User: The target is an isochorismatase-like domain-containing protein from Parachlamydiales.

Target sequence: MILPINLERSQTALLIIDMQDKIFATVDHGVDVLKAIFKTIKGFQALQIPIFISEQYPQGLGETLMDLKSLLRDQYSPWVKTTFSCLDDSIIKKYIEKSYIQQWVIVGLEAHICILQTAKGLLQAGKQVIVLNDAIASRSIYNFSIAIAEMRDLGIRISSSETILFELLKDSKQPEFKSISQMIKSCEC

Starting nanobody, numbered sequentially along the chain: QWQLVESGGGLVQAGGSLRLSCTASGFEVDFYINAWYRQTAGNEREWVAFITQSGVTNYAKSVKGRFTISRDNAKNTVYLQMNSLKPEDTAVYYCATFVVDLDSLDIYDYWGQGTPVTVSS

This is the structural model for those sequences.
């Protein structure tokens, strides 16, 4: 079993899970997670890598945060679901299975519910799954910690926004290097 | 220039109430997420409450049920109504606004100067 270790732009997509008003209002350190998600979105846009977003029952849980809608603009076309795993929704599952995307980078809410169950579903679908530790959250640090441990035990890659952006960039000679590097440094203030 | 100015702090007896105000200039408060933090001497700032652009609120466990965050868009002001105050609520209170710049890659944290609150027993 030999899988590509590194992410490749041509095989990668971002999946933003359930960054909705009422869910975001419940999590710890949500602002820091939101900053990491913004960095990841802007980096993926600069690298021209596809971005997908899901919403859980938005009639009851609200829509995606306005900050994210504004950043995504025309890319904001949410996969609406009532299932916890995106892969348990038949329409979403078909999109993912028919897609050329083999490497799924996951951010959003909540680490121990929709993130975990979607990551497991993607893994079972034969995909490489990368979850960004700095770009996910839960209501409870205990549930967050258990979710991370379970994902690692299953062979799901746990990484960070900065790590995967430089991995996708590969070389400081790339035209996107200056803007991505400057973005990462500005977010440290 | 973008500024946040807190007011309304002071000395109050335990069980009393205070209303903190945070008036913004240079931007509109309802375009961003607004929050209140507090800090006791020798400790890091602790999150107290936030309100999202759409008006959804949340609170730290230690203040839930006693404190209410709100805003008045016409006055460009964010409020923290603090009821049933306890001595452990004694701190300097800061309002904050978290700004995502859509034209650059920057995320800015704007902070007020702080307003001290003392709750005596």
């Amino acid at each position: 079993m030999i899988l590509p270790i590194n992410l490749e732009r041509s095989q990668t997509a971002l999946l933003i899970i359930d960054m909705q008003d009422k869910i975001f209002a419940t999590v710890d350190h949500g602002v820091d997670v939101l900053k990491a998600i913004f960095k990841t979105i802007k980096g993926f846009q600069a690298l021209q890598i596809p971005i997908f977003i899901s919403e859980q029952y938005p009639q009851g849980l609200g829509e995606t945060l306005m900050d994210l809608k504004s950043l995504l603009r025309d890319q904001y076309s949410p996969w609406v679901k009532t299932t916890f795993s995106c892969l348990d929704d038949s329409i979403i599952k078909k999109y993912i299975e028919k897609s050329y995307i083999q490497q799924w980078v996951i951010v959003g809410l909540e680490a121990h519910i929709c993130i975990l169950q979607t990551a497991k579903g993607l893994l079972q679908a034969g995909k490489q799954v990368i979850v960004l530790n700095d770009a996910i959250a839960s209501r409870s640090i205990y549930n967050f910690s258990i979710a991370i441990a379970e994902m690692r035990d299953l062979g799901i890659r746990i990484s960070s926004s900065e790590t995967i952006l430089f991995e996708l960039l590969k070389d400081s000679k790339q035209p996107e290097f200056k803007s991505i590097s400057q973005m990462i440094k500005s977010c440290e203030c | 220039q973008w500024q946040l100015v807190e007011s309304g702090g002071g000395l109050v007896q335990a069980g009393g109430s205070l209303r903190l105000s945070c008036t913004a200039s240079g931007f509109e408060v309802d375009f961003y997420i607004n929050a209140w933090y507090r800090q006791t001497a020798g400790n890091e700032r602790e999150w107290v409450a936030f309100i999202t652009q759409s008006g959804v609120t949340n609170y730290a466990k230690s203040v839930k049920g006693r404190f209410t965050i709100s805003r008045d868009n016409a006055k460009n002001t964010v409020y923290l109504q603090m009821n049933s105050l306890k001595p452990e609520d004694t701190a300097v209170y800061y309002c904050a606004t978290f700004v995502v710049d859509l034209d650059s890659l920057d995320i800015y944290d704007y902070w007020g100067q702080g307003t001290p609150v003392t709750v005596s027993s």

All structures and shifts in binding here are predictions, not measurements.

Would S54→Y + V56→A, in the binder's CDR2, make it better?

Reply: The starting design has no reliable pose, so neither residue has known contacts. The answer is probably not: predicted binding is worse. The variant cannot be placed reliably either, which leaves the cause open. The starting design remains the parent.

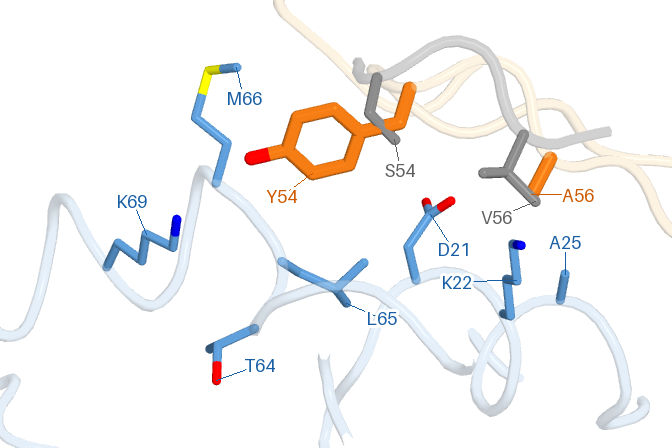
S54→Y + V56→A near target D21, A25 and L65, with old side chains gray, new ones orange and target residues blue. The close-ups each come from a single predicted structure, whose polar contacts are dashed; a bond that most other predictions lack is treated as absent in the text.

User: How's binding affected by I33→V in CDR1 + D109→M in CDR3?

Reply: Negatively, by prediction. One side chain gets shorter and the other loses its charge, but without a trustworthy pose I can't tie either to the result. Neither is kept.

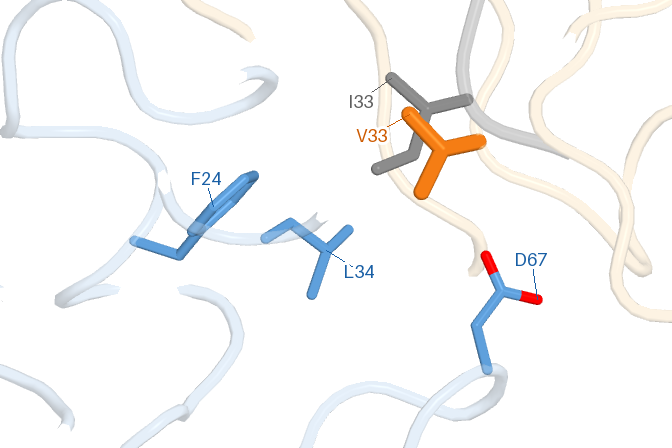
I33→V with target F24, L34 and D67.

User: Is V100→I, in CDR3, likely to hurt the interaction?

Reply: Yes, it likely hurts, so valine stays. Isoleucine adds just one carbon, and the binder's placement is too uncertain to show why that matters.

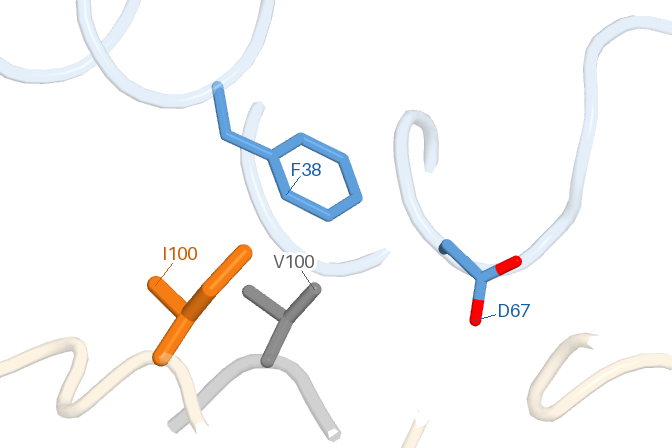
V100→I with target F38 and D67.

User: What is the expected binding outcome of S104→N + I107→R, also in CDR3?

Reply: Probably diminished binding, and the parent stands. Arginine puts a positive charge where a hydrophobic side chain was, but there is still no dependable interface to interpret.

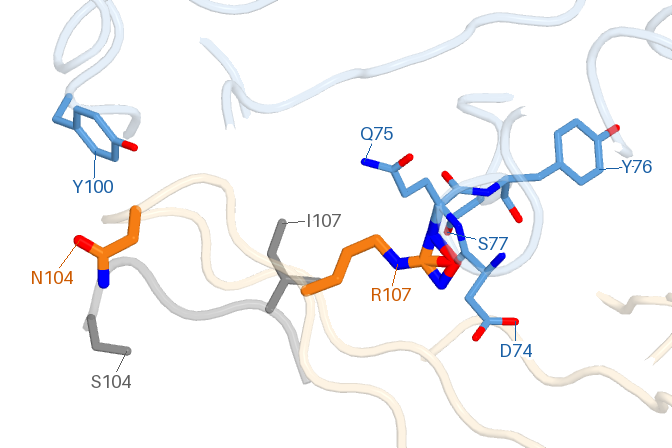
S104→N + I107→R near target D74, Q75 and Y76, with the parent laid onto the variant's pose.

User: Would T57→I + I107→M + D109→Q, spanning CDR2 and CDR3, make the binder better?

Reply: Probably, yes. This variant becomes the parent, and it has a well-defined modelled pose. Binder M107 lies against target F38, K39, K42, M183 and C187, with a backbone hydrogen bond to S186. Binder Q109 hydrogen-bonds to target K35 and rests on C189, while binder I57 only grazes target A25. Flexible methionine plausibly suits that patch of nonpolar groups and lysine stems, though no single change can take the credit.

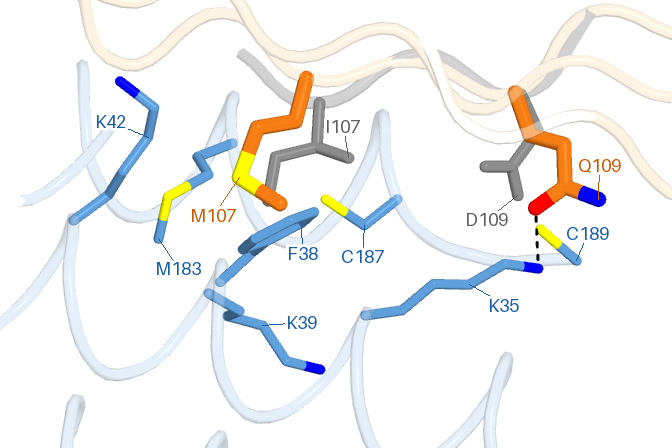
I107→M + D109→Q near target K35, F38, M183 and C189, with the parent laid onto the variant's pose.

User: Binder I33 sits against target L34 and F38, and Q53 in CDR2 makes a backbone hydrogen bond to target D67. How's binding affected by I33→F + Q53→Y?

Reply: Very negatively, in the prediction, and both are dropped. The pose becomes uncertain again. The aromatic rings may be too bulky for this part of the interface, but either could be responsible.

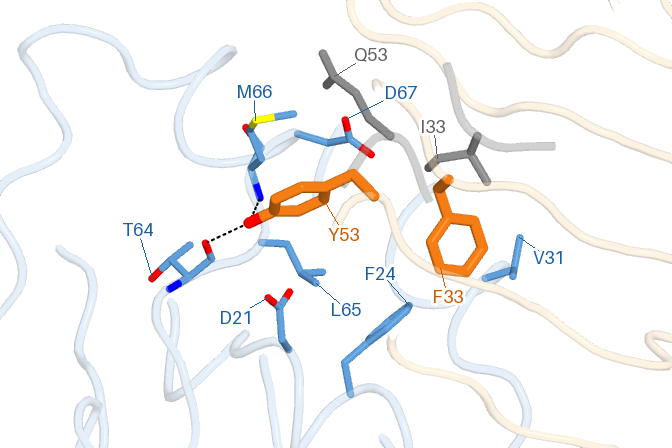
I33→F + Q53→Y with target F24, V31, L65 and D67.

User: F31, in CDR1, has no consistent contact with the target. Is F31→L likely to hurt?

Reply: No, the interaction probably stays about the same. Leucine finds no lasting partner either, which may be why the swap matters little. The parent keeps F31.

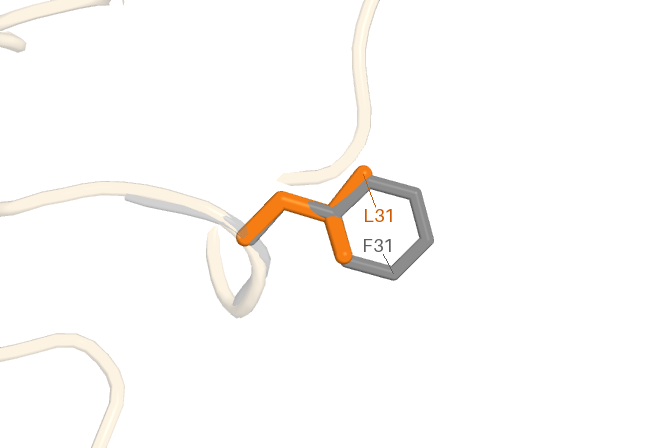
F31→L, with no target residue near enough to draw.

User: N34, in the same loop, also lacks a stable target contact. What is the expected outcome of N34→D?

Reply: Probably improved binding, and the change is carried forward. Binder D34 doesn't engage the target itself, but contacts shift elsewhere. Binder F31 now meets target F38 and D67, and binder T52 hydrogen-bonds to D67. Meanwhile, binder V56 leaves target D21 and A25, and binder V100 leaves target K42. The effect seems indirect, perhaps because the new charge alters how the loops sit.

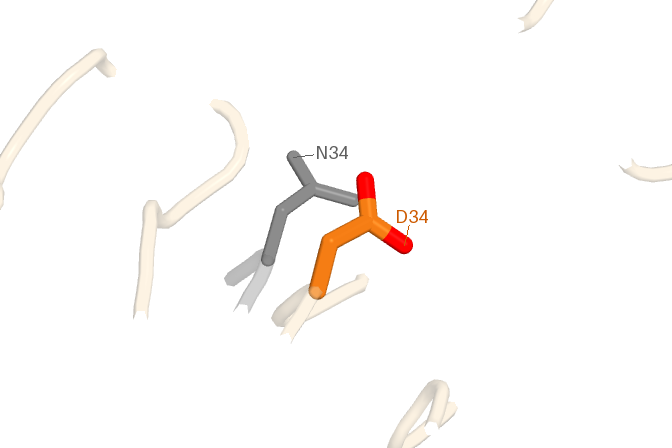
N34→D, with no target residue near enough to draw.

User: With binder F31 now against target F38 and D67, would F31→L make this parent better?

Reply: Probably, yes, and L31 joins the parent. Leucine touches the same target residues, so the contacts alone don't explain the gain; its smaller, branched shape may fit more comfortably. The same change looked neutral before N34→D, suggesting that this side chain matters once it reaches the target.

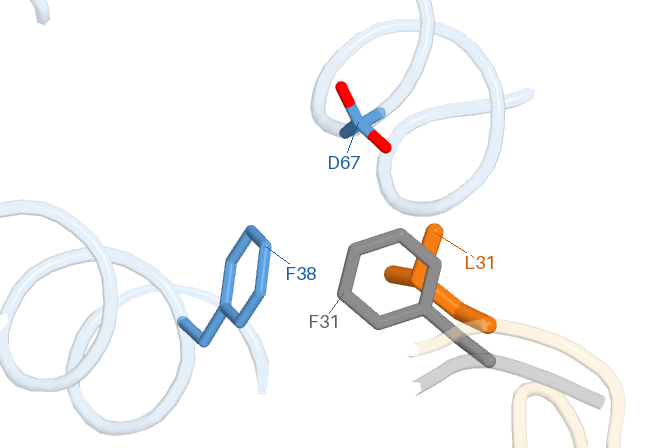
F31→L with target F38 and D67.

User: In CDR2, F50 contacts target F24, G30 and V31, while binder Q53 now only brushes target D67. How's binding affected by F50→L + Q53→T?

Reply: Positively, according to the prediction, so both are kept. Binder L50 retains target F24 and V31, and binder T53 and S54 each gain a backbone hydrogen bond to target D67. Binder K61 also bonds to the backbone of target R139. Smaller side chains may let CDR2 settle closer, though their contributions can't be separated.

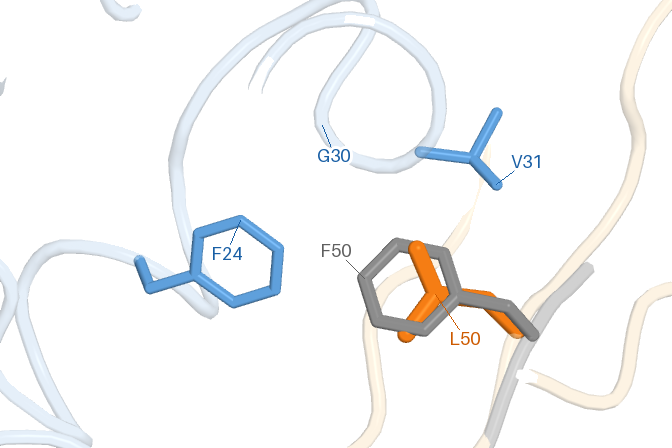
F50→L with target F24, G30 and V31.

User: Is L50→V likely to hurt, given that the leucine touches target F24 and V31?

Reply: No, binding probably stays much the same, and the parent keeps L50. Valine reaches only target V31. Among other shifts, binder Y37 and T53 gain hydrogen bonds to target K35 and D67, respectively, while binder T52 and S54 each lose one to D67. The gains and losses may cancel.

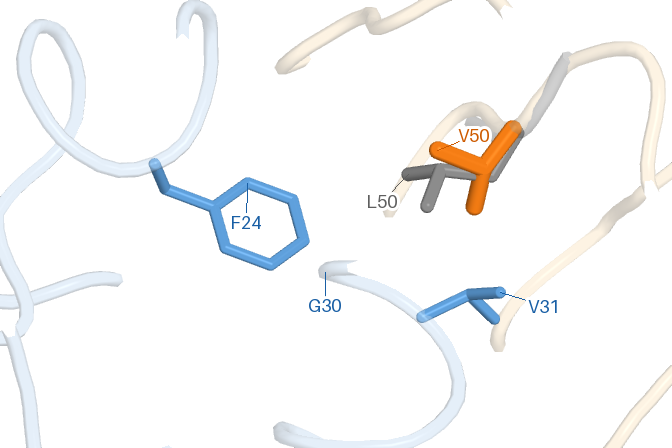
L50→V with target F24, G30 and V31.

User: S104, in CDR3, makes a backbone hydrogen bond to target K42. What is the expected outcome of S104→T?

Reply: Probably unchanged binding, so serine stays. Threonine keeps that bond, as might be expected when it comes from the main chain. Binder T53 gains a hydrogen bond to target D67, with no evident benefit.

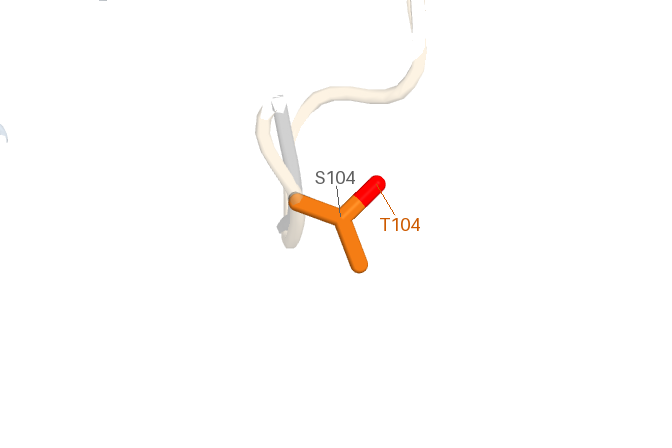
S104→T, with no target residue near enough to draw.

User: Binder V56 rests on target F24 and L65. Binder M107 contacts target F38, K39, K42, M183 and C187 and bonds to S186. Would V56→Y + M107→Q make the binder better?

Reply: Probably not; it looks far worse and is set aside. Binder Y56 keeps valine's partners and adds hydrogen bonds to the backbone of target F24 and A25. Binder Q107 loses target F38, K39 and K42, while binder L31 and L50 lose target L71 and F24, respectively. A polar amide may be a poor substitute for methionine on that patch, although tyrosine's bulk could also contribute.

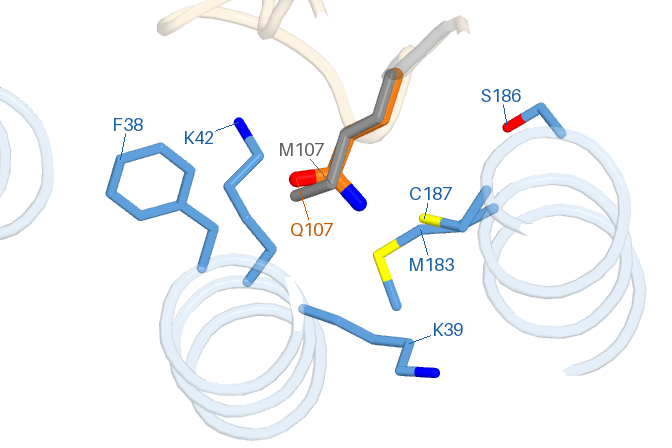
M107→Q with target F38, K39, K42, M183, S186 and C187.

User: In CDR3, L102 touches target S70 and L71 and makes a backbone hydrogen bond to K42. Binder L105 lies against target K42, A46, S179, I180 and M183. How's binding affected by L102→Y + L105→I?

Reply: It isn't, really, as far as the prediction goes, and the parent stands. Binder Y102 keeps the old contacts, adds a hydrogen bond to target S70 and reaches R73. Binder I105 loses only target A46. The changes may each be neutral, or they may offset one another.

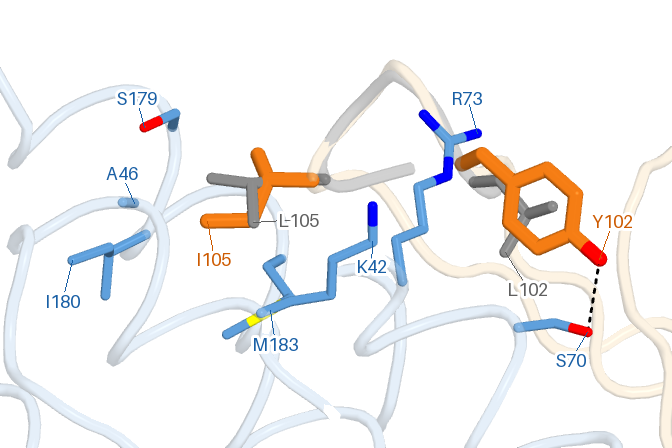
L102→Y + L105→I with target K42, A46, S70, R73 and M183.

User: Binder T52 touches and hydrogen-bonds to target D67. In CDR3, F98 contacts target K35, F38 and C187, and binder D101 makes a backbone hydrogen bond to target K42. Is T52→N + F98→Y + D101→N likely to hurt?

Reply: Yes, it likely does, and none is kept. Both asparagines preserve the old contacts, but binder Y98 loses target C187. Binder S54 also loses its hydrogen bonds to target D67, and binder V56 trades target F24 for D21. More polar groups at 52 or 98 may sit poorly beside nonpolar target residues, but the cause isn't isolated.

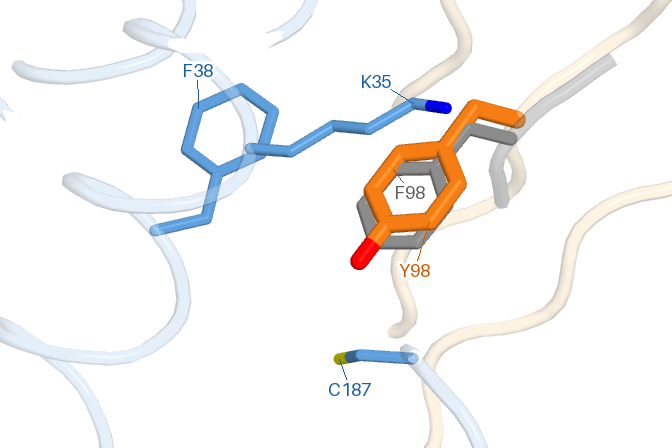
F98→Y with target K35, F38 and C187.

User: Binder T52 still bonds to target D67, and binder L105 still sits among target K42, A46, S179, I180 and M183. What is the expected outcome of T52→I + L105→I?

Reply: Probably improved binding, and both are adopted. Binder I52 gives up the hydrogen bond but nestles against target F24, L34, L65 and D67, while binder T53 gains a bond to D67. Binder I105 again loses target A46. Filling the hydrophobic patch beside D67 is a plausible reason, and it fits asparagine's poorer showing at 52. Still, neither change appears alone in any variant.

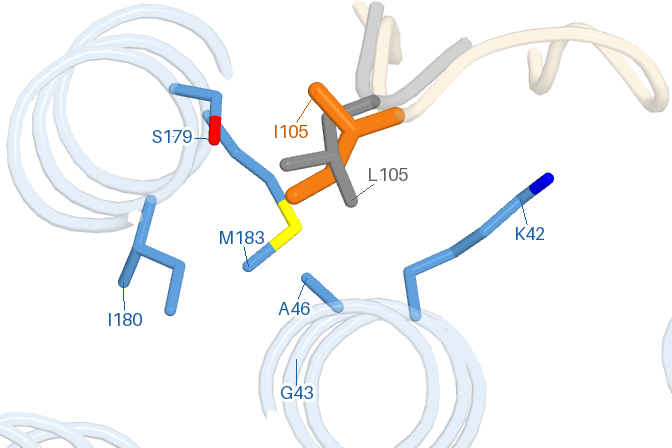
L105→I with target K42, A46, S179, I180 and M183.

User: Which design comes out best overall?

Reply: That latest variant, which is predicted to bind far better than the start. It carries F31→L + N34→D + F50→L + T52→I + Q53→T + T57→I + L105→I + I107→M + D109→Q.

Final sequence: QWQLVESGGGLVQAGGSLRLSCTASGFEVDLYIDAWYRQTAGNEREWVALIITSGVINYAKSVKGRFTISRDNAKNTVYLQMNSLKPEDTAVYYCATFVVDLDSIDMYQYWGQGTPVTVSS

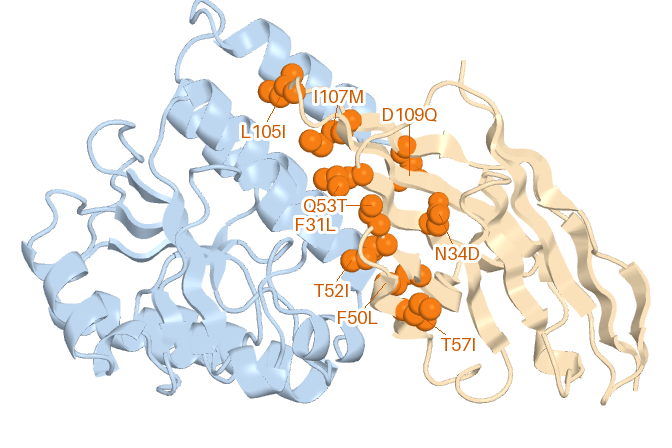
The final complex, with the target pale blue, the binder pale orange and side chains that differ from the start as orange spheres.

User: What does this target want from a binder?

Reply: The predictions favor nonpolar side chains around the target helix bearing L34, K35 and F38, supplied by binder L31, I33, F98, V100 and M107. Binder I105 and M107 extend that cover to target M183. In CDR2, medium-sized aliphatic residues at 50, 52 and 56 suit the surface around target F24, V31 and L65.

Polar contacts surround this core. Binder T53 and S54 hydrogen-bond to target D67, the CDR3 backbone holds target K42, binder D103 forms a salt bridge with target R73, and binder Q109 bonds to target K35. Aspartate is favored at binder position 34, apparently indirectly.

The predictions argue against aromatic rings at binder positions 33 and 53 together, polar or charged residues at 107, and more polar groups at 52 and 98, although each of these warnings rests on variants with several changes.